The target is a helix-turn-helix transcriptional regulator from Actinomycetes: MTIEPASGRHLVGILLAAYGLTAREREICLEVMTGHSTAAIADRLSISPHTVQDHLKAAFTKVGVRSRGELVATLRPDDPTAKP

The starting binder is a nanobody (VHH) of 126 residues: DVQLVESGGGLVQAGGSLRLSCAASGFTISNYVMYWGRQAPGKGREWVSGINPNGDNTAYASSVKGRFTISRDNAKNTLYLQMNNLKPEDTALYYCVKAPFSRYDPDSRDRFKRYWGQGTQVTVSS

Computed backbone of the complex, before any changes:
Amino acid sequence: MTIEPASGRHLVGILLAAYGLTAREREICLEVMTGHSTAAIADRLSISPHTVQDHLKAAFTKVGVRSRGELVATLRPDDPTAKP
Amino acid sequence: DVQLVESGGGLVQAGGSLRLSCAASGFTISNYVMYWGRQAPGKGREWVSGINPNGDNTAYASSVKGRFTISRDNAKNTLYLQMNNLKPEDTALYYCVKAPFSRYDPDSRDRFKRYWGQGTQVTVSS
Repeated sequence: MTIEPASGRHLVGILLAAYGLTAREREICLEVMTGHSTAAIADRLSISPHTVQDHLKAAFTKVGVRSRGELVATLRPDDPTAKP
Repeated sequence: DVQLVESGGGLVQAGGSLRLSCAASGFTISNYVMYWGRQAPGKGREWVSGINPNGDNTAYASSVKGRFTISRDNAKNTLYLQMNNLKPEDTALYYCVKAPFSRYDPDSRDRFKRYWGQGTQVTVSS
């Protein structure tokens, strides 16, 4: 599945970098944003699912969220102001 | 109520400088990633620069890196964008954005929402 259009990906990239994530943490967060499971991410990146979870835990701490759902909501690129 | 008010835009010749300000109210910016976006006529929104709550991690779009500097004054609840060596392609409506997360804000029901200011126009003439 392709990643969101350039404007949305640019926003997520800026947000992830501003949170101080490492390059690997950012990569894994982008995979989460596209909807991939931990196992799928591990396969795509040729690392163990445990390693993916470790990176996600570090990313959660840096972003200040407690779950994948909160992470996605925090980084969602498509509705920056939700104004009618 | 969250409110973001941008100022400091204007007309400037290419090569010139402007400093944008964003006064925030209704929330404490020190709890949030803040960023600047821009929208040129006929184009989609472009994210320009972001800064973490403490101010020690910053990020820039490649088109502005080295020319723009984001900063924050958490005591004044204000976000800044110093823009140097401006180019005609920097012409856009610039708006500051509250990122959708707060770990420390008791008004957390809106913590997953982004808020935009009305924006301040920057016009760079050749």

The site on the target combines helical residues, including Leu15, Lys62, Glu70 and Thr74, with loop residues at Ala18 to Gly20, Gly64 to Arg66, and along the tail from Arg76 to Pro84. Numbering runs sequentially along each chain, without an antibody scheme.

All structures here are computed, and every verdict on binding is a prediction drawn from scoring a modeled interface, not a measurement. Each trial alters the incumbent, the best design so far. The first incumbent is the starting nanobody, which has no reliable placement on the target.

## Trial 1: Positions 52 and 112

Changing the binder's asparagine 52 to aspartate in CDR2 and phenylalanine 112 to aspartate in CDR3 lowers predicted affinity. Both substitutions add negative charge, and one removes an aromatic ring. Neither design docks convincingly, so contacts cannot explain the difference.

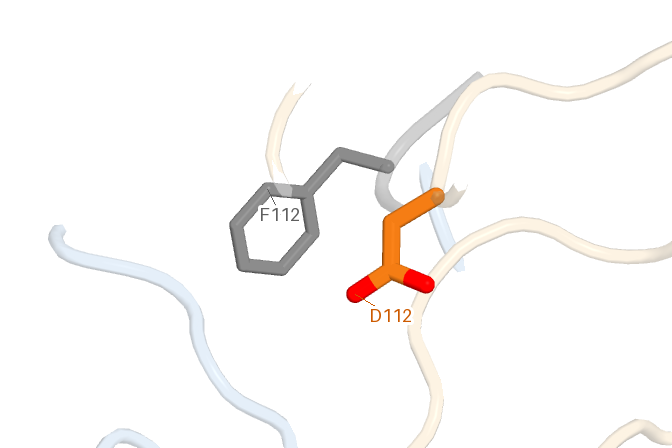
Phenylalanine 112 to aspartate, with the old binder laid onto the new pose and no target residue near enough to draw; close-ups show old side chains in gray, new ones in orange and target residues in blue. Only one of the repeated predictions is pictured each time, with dashes for its possible hydrogen bonds; the text follows the consensus of the predictions, so the two can differ.

## Trial 2: Positions 59 and 115

Alanine 59 to lysine in CDR2, with tyrosine 115 to histidine in CDR3, is inferior by the score. A methyl group becomes a long, charged chain and an aromatic ring shrinks, but the binding geometry remains too uncertain to blame either.

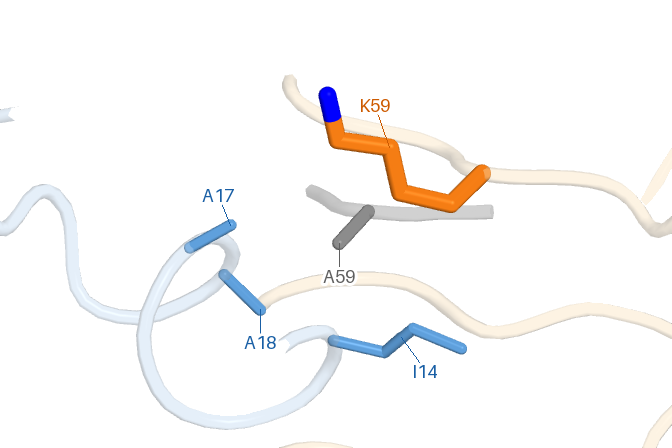
Alanine 59 to lysine, beside target Ile14, Ala17 and Ala18.

## Trial 3: Position 50

Predicted affinity is lower when CDR2 glycine 50 changes to arginine. This puts a large positive side chain where there was none. Without a dependable pose, the effects of size and charge cannot be separated, and the starting design stays.

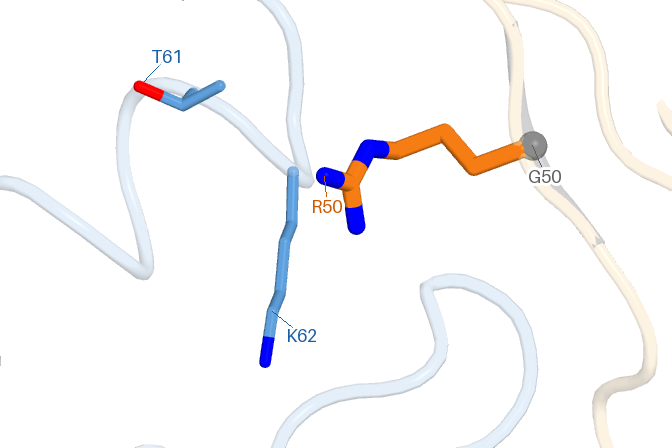
Glycine 50 to arginine near target Thr61 and Lys62, with the old binder laid onto the new pose.

## Trial 4: Positions 52, 53 and 113

Asparagine 52 to glycine and proline 53 to tyrosine in CDR2, together with lysine 113 to arginine in CDR3, give much higher predicted affinity. The nanobody now takes a defined position. Its Gly52 grazes target Ala18, its Tyr53 lightly meets target Tyr19, Lys62 and Val63, and its Arg113 has no consistent partner.

Adding glycine and removing proline may let CDR2 bend to fit the surface, although no single substitution can take the credit. All three carry forward.

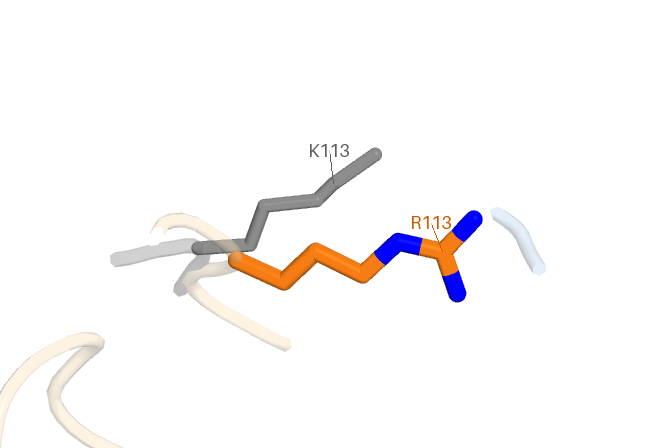
Lysine 113 to arginine, with the old binder laid onto the new pose and no target residue within drawing range.

## Trial 5: Positions 57 and 99

Pairing asparagine 57 to glutamine in CDR2 with alanine 99 to isoleucine in CDR3 yields a design inferior by the score. The longer amide rests against target Ala18 and Gly20, as the shorter one does. Binder position 99 trades a faint contact with target Tyr19 for packing against target Leu15, while binder Tyr35 loses both its packing on that leucine and its hydrogen bond to the leucine's backbone. The isoleucine may be crowding out a useful neighbor.

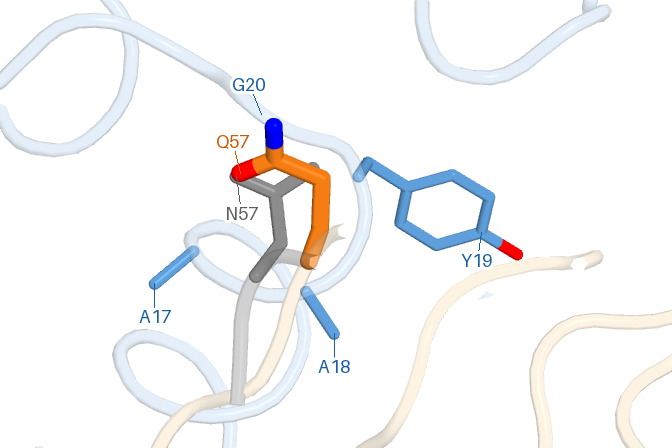
Asparagine 57 to glutamine, beside target Ala17, Ala18, Tyr19 and Gly20.

## Trial 6: Position 99

On its own, alanine 99 to isoleucine lowers predicted affinity. The branched side chain keeps the marginal contact with target Tyr19 and adds another with target Thr74. These contacts do not explain the decline, and the trial 4 design remains the incumbent.

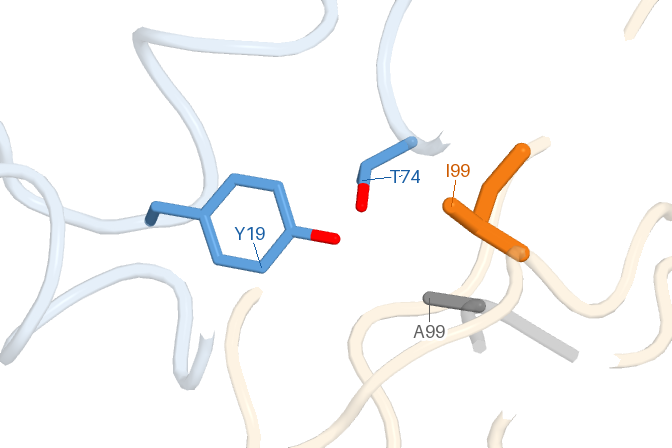
Alanine 99 to isoleucine, with target Tyr19 and Thr74.

## Trial 7: Positions 33, 57 and 111

Valine 33 to isoleucine in CDR1, asparagine 57 to isoleucine in CDR2 and arginine 111 to tyrosine in CDR3 are together far inferior by the score. The variant has no settled pose.

In the incumbent, Val33 lies against target Ala18 and Tyr19, and Asn57 against target Ala18 and Gly20. Binder Arg111, though close to the like-charged target Arg66, bonds to the backbone of target Gly64 and forms a salt bridge with target Glu70. Tyrosine cannot keep that bridge, but any of the three changes could be responsible.

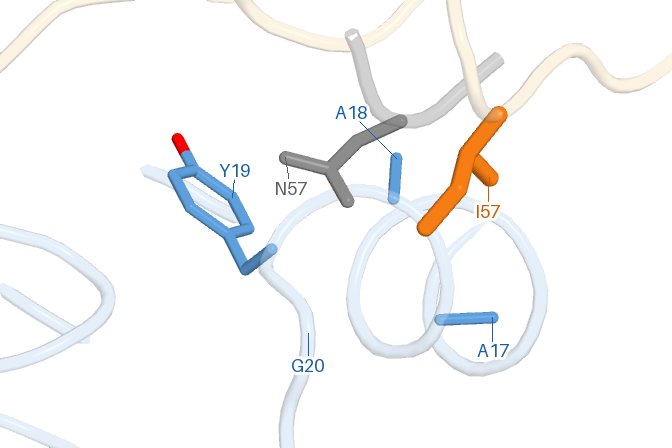
Asparagine 57 to isoleucine, alongside target Ala17 through Gly20.

## Trial 8: Positions 99 and 101

With alanine 99 to isoleucine and phenylalanine 101 to asparagine, both in CDR3, predicted affinity is higher. The old Phe101 packs against target Val65, Glu70 and Thr74 and bonds through its backbone to target Tyr19. The new Asn101 only skims target Val63 and Gly64, and Ile99 brushes target Leu15, Tyr19 and Thr74.

The gains appear elsewhere as the nanobody repositions. Its Tyr53 hydrogen bonds to the backbone of target Lys62, and its Ser102 to target Gly64 and Glu70, although its Asp107 loses a salt bridge with target Arg66. Since Ile99 alone scores worse, the change at 101 evidently matters, perhaps because removing the ring lets the loop settle differently. Both substitutions enter the incumbent.

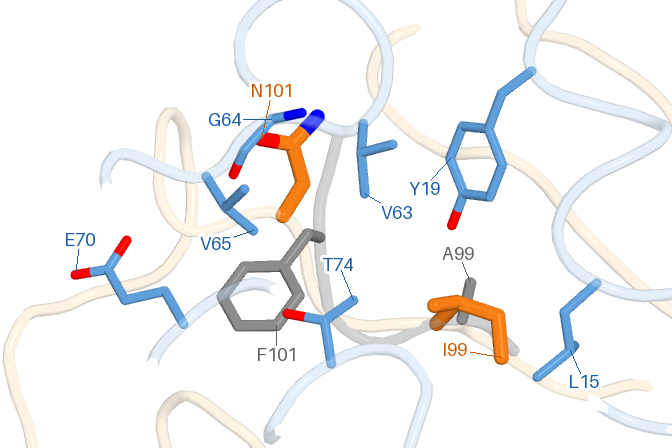
Phenylalanine 101 to asparagine and alanine 99 to isoleucine, among target Leu15, Tyr19, Val63 to Val65, Glu70 and Thr74.

## Trial 9: Position 101

Asparagine 101 to isoleucine sends predicted affinity much lower. Light contacts with target Val63 and Gly64 give way to an unreliable pose. The position may need a compact polar residue, or the backbone shapes that asparagine adopts more easily than isoleucine.

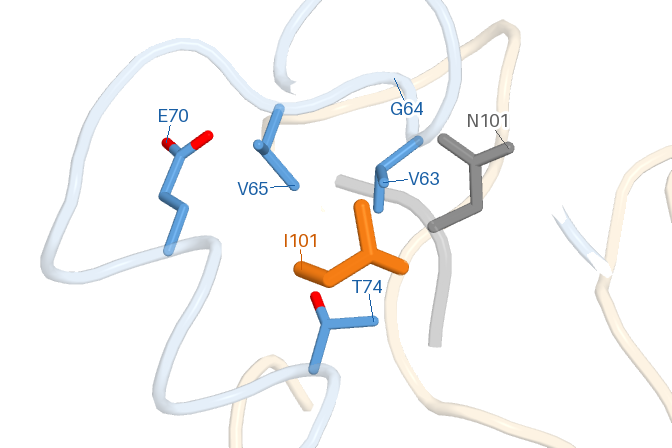
Asparagine 101 to isoleucine, near target Val63 to Val65, Glu70 and Thr74.

## Trial 10: Positions 53 and 113

The combination of tyrosine 53 to lysine and arginine 113 to proline is far inferior by the score, and its placement is uncertain. In the incumbent, Tyr53 packs against target Tyr19 and bonds to the backbone of target Lys62, while Arg113 packs and hydrogen bonds with target Lys83 and Pro84. Losing the ring or constraining CDR3 with proline could each contribute.

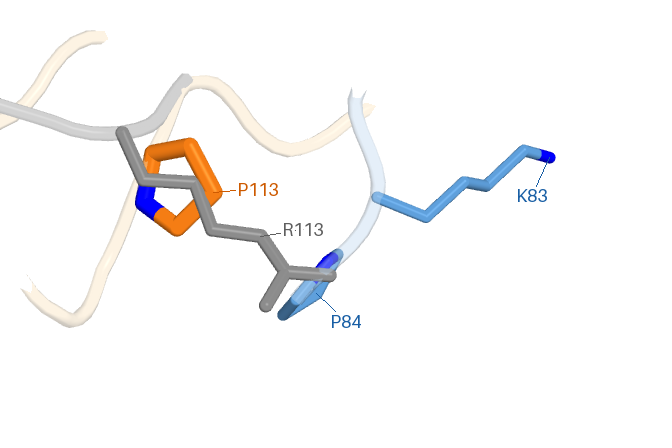
Arginine 113 to proline, beside target Lys83 and Pro84.

## Trial 11: Positions 100, 101 and 112

Three CDR3 substitutions, proline 100 to leucine, asparagine 101 to tyrosine and phenylalanine 112 to leucine, lower predicted affinity sharply. No credible pose remains. The incumbent's Pro100 and Asn101 make only glancing contacts, whereas its Phe112 lies against target Glu70 and Ala73 and bonds through its backbone to target Arg76. Both loop shape and packing may suffer.

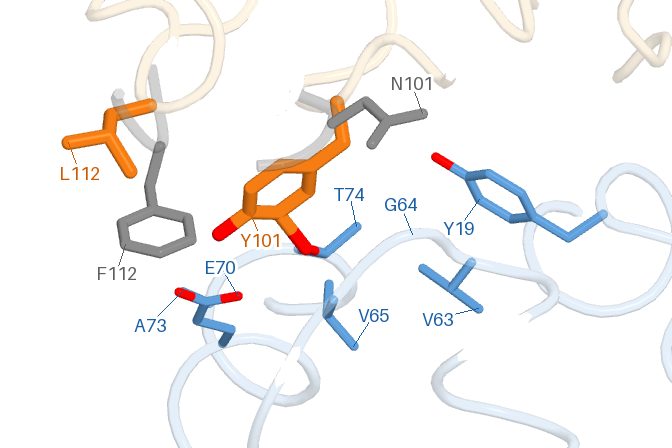
Asparagine 101 to tyrosine and phenylalanine 112 to leucine, with target Tyr19, Val63 to Val65, Glu70, Ala73 and Thr74.

## Trial 12: Positions 35, 112 and 114

Tyrosine 35 to asparagine in CDR1, with phenylalanine 112 to histidine and arginine 114 to glutamine in CDR3, proves far inferior by the score. The variant cannot be placed with confidence. Three of the binder's footholds change at once: Tyr35 on target Leu15, Phe112 on target Glu70 and Ala73, and Arg114 on the backbone of target Thr74 and Arg76. The smaller polar replacements may fall short of these partners.

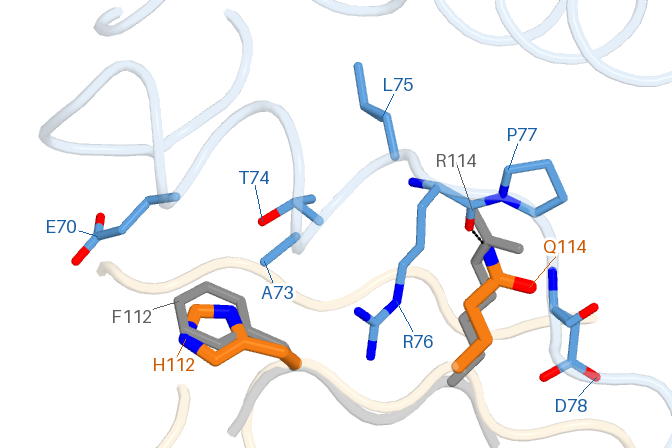
Arginine 114 to glutamine and phenylalanine 112 to histidine, with target Glu70 and Ala73 through Asp78.

## Trial 13: Position 114

Arginine 114 to leucine alone makes predicted affinity much lower. Leucine packs against target Pro77, but its side chain cannot donate arginine's hydrogen bonds to the backbone of target Thr74 and Arg76. Binder Trp116 also loses its contact with target Pro80. This stretch of the target appears to reward hydrogen bond donors over hydrophobic bulk.

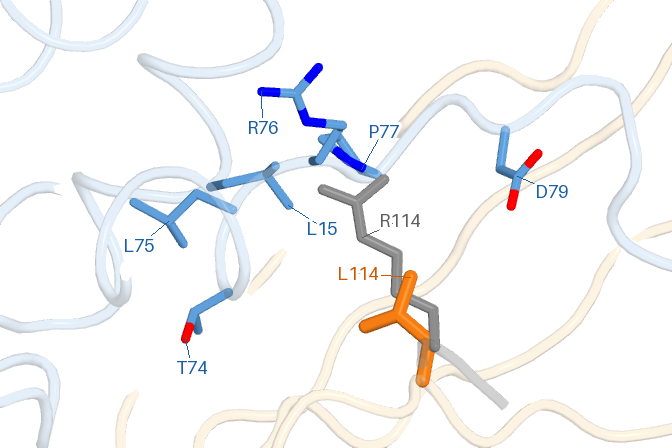
Arginine 114 to leucine, near target Leu15, Thr74 through Pro77, and Asp79.

## Trial 14: Positions 52 and 112

A design carrying glycine 52 to tyrosine and phenylalanine 112 to arginine is far inferior by the score and lacks a clear pose. One substitution inserts a ring where glycine just reaches target Ala18. The other replaces the ring lying on target Glu70 and Ala73 with a flexible, charged chain. Crowding and lost packing are both plausible causes.

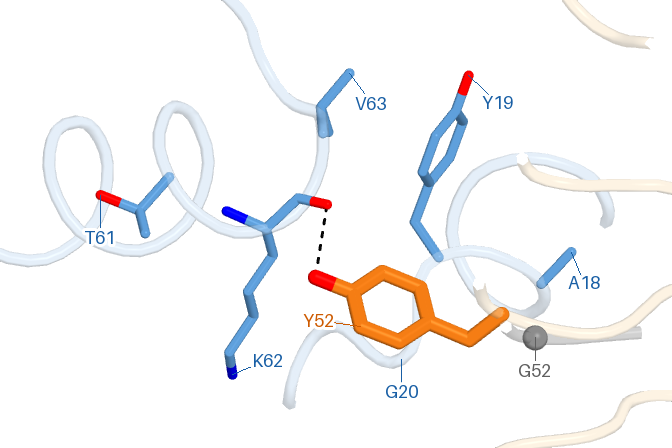
Glycine 52 to tyrosine, with target Ala18 to Gly20 and Thr61 to Val63.

## Trial 15: Positions 59 and 102

Predicted affinity falls steeply with alanine 59 to methionine in CDR2 and serine 102 to asparagine in CDR3. Methionine turns slight contacts with target Ile14 and Ala17 into fuller packing. However, asparagine loses serine's hydrogen bonds to target Gly64 and Glu70, and binder Tyr53 loses its bond to target Lys62. The broken polar network probably outweighs the added packing, though neither substitution is tested alone.

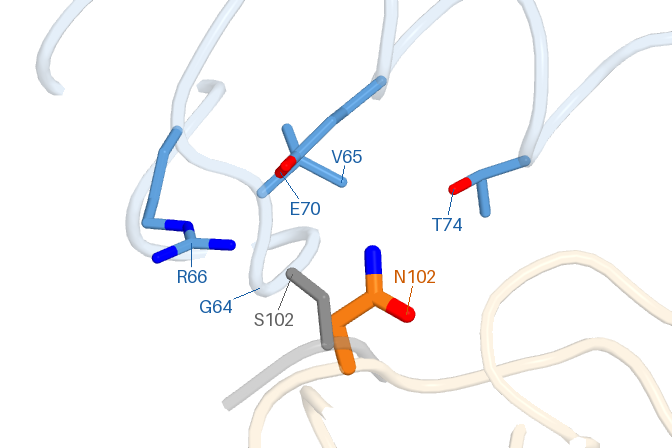
Serine 102 to asparagine, beside target Gly64 to Arg66, Glu70 and Thr74.

## Trial 16: Positions 50, 53 and 112

Glycine 50 to glutamate, tyrosine 53 to arginine and phenylalanine 112 to leucine leave the design far inferior by the score, with no trustworthy placement. CDR2 gains two charges where the incumbent meets target Ala18 and Tyr19, and two aromatic rings leave the interface. Burying charge against this largely nonpolar patch may be costly, but the effects cannot be separated.

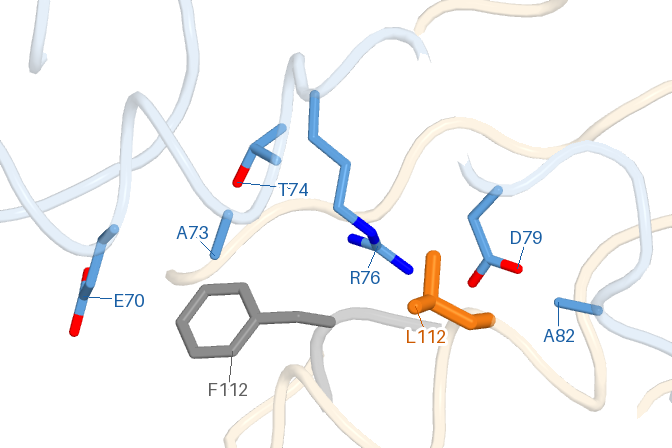
Phenylalanine 112 to leucine near target Glu70, Ala73, Thr74 and Arg76, with the variant laid onto the earlier design's pose.

## Trial 17: Position 52

Changing glycine 52 to leucine gives much lower predicted affinity, and the pose becomes uncertain. Glycine only grazes target Ala18, so its value probably lies in the room it leaves or the backbone turn it permits. A residue can matter while making hardly any contact.

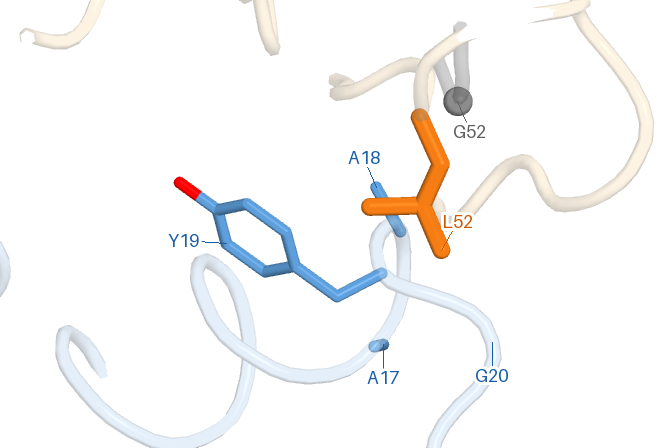
Glycine 52 to leucine near target Ala17 through Gly20, with the variant laid onto the earlier design's pose.

## Trial 18: Position 113

Arginine 113 to aspartate is far superior by the score. Arginine packs against target Lys83 and Pro84 and bonds to their backbone, whereas aspartate hardly reaches them. The binder's framework, however, engages the tail: its Arg45 hydrogen bonds to target Thr81, and its Trp47 bonds to the backbone of target Asp78 and packs against target Asp79. In exchange, Trp47 leaves target Leu11 and Ile14, and binder Ser102 loses its bond to target Glu70.

Reversing the charge may ease repulsion from target Lys83, or free the tail to lie along the framework. Asp113 joins the incumbent.

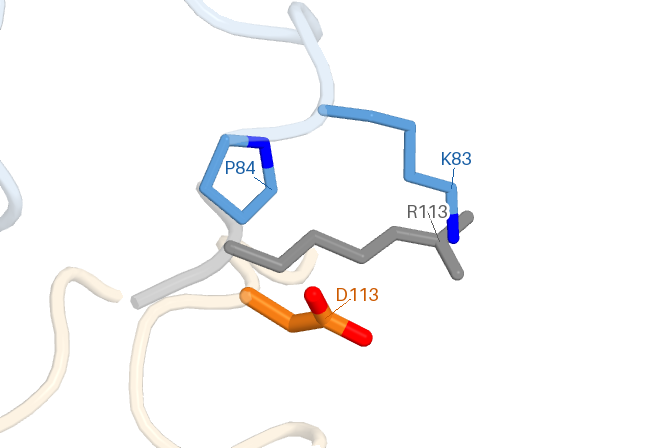
Arginine 113 to aspartate, beside target Lys83 and Pro84.

## Trial 19: Positions 52, 100 and 101

After glycine 52 to asparagine, proline 100 to glycine and asparagine 101 to isoleucine, predicted affinity is much lower. Binder position 52 still grazes target Ala18, position 100 loses its light touch on target Thr74, and position 101 moves from target Gly64 to Thr74.

As the nanobody shifts, its Trp47 and Ala59 gain packing on the target helix carrying Leu11, Ile14 and Ala17, but its Arg45 releases target Asp79 and Thr81. A reshaped CDR3 or CDR2 may be drawing the framework away from the tail.

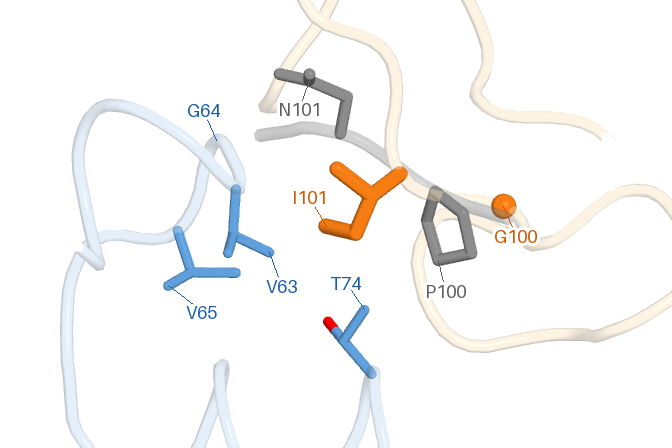
Asparagine 101 to isoleucine and proline 100 to glycine, with target Val63 to Val65 and Thr74.

## What the target favors

The best design overall comes from trial 18: DVQLVESGGGLVQAGGSLRLSCAASGFTISNYVMYWGRQAPGKGREWVSGIGYNGDNTAYASSVKGRFTISRDNAKNTLYLQMNNLKPEDTALYYCVKIPNSRYDPDSRDRFDRYWGQGTQVTVSS

It carries Gly52 and Tyr53 from trial 4, Ile99 and Asn101 from trial 8, and Asp113. Its interface is confidently modeled, and its predicted affinity is far higher than the starting design's.

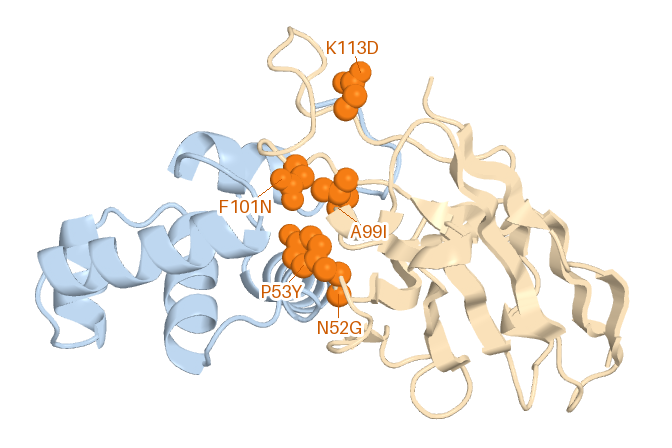
The final complex, with the target in pale blue, the binder in pale orange and side chains that differ from the start as orange spheres.

The predictions favor a binder that combines aromatic packing with hydrogen bonds to the target's backbone. Binder Tyr35 covers target Leu15, binder Val33 and Tyr53 meet target Tyr19, and binder Phe112 rests on target Glu70 and Ala73. A small serine at binder position 102 bonds to target Gly64, beside a salt bridge from binder Asp107 to target Arg66. The target's tail is held by the binder's Arg114, a long, positive hydrogen bond donor, and by framework residues Arg45, Trp47, Tyr95 and Trp116.

Binder positions with little direct contact also count: the predictions prefer glycine at 52, asparagine at 101 and aspartate over arginine at 113, while isoleucine at 99 is supported only alongside Asn101. They disfavor bulk at 52, hydrophobic replacements at 101 or 114, and extra packing that comes at the expense of hydrogen bonds to the target's backbone.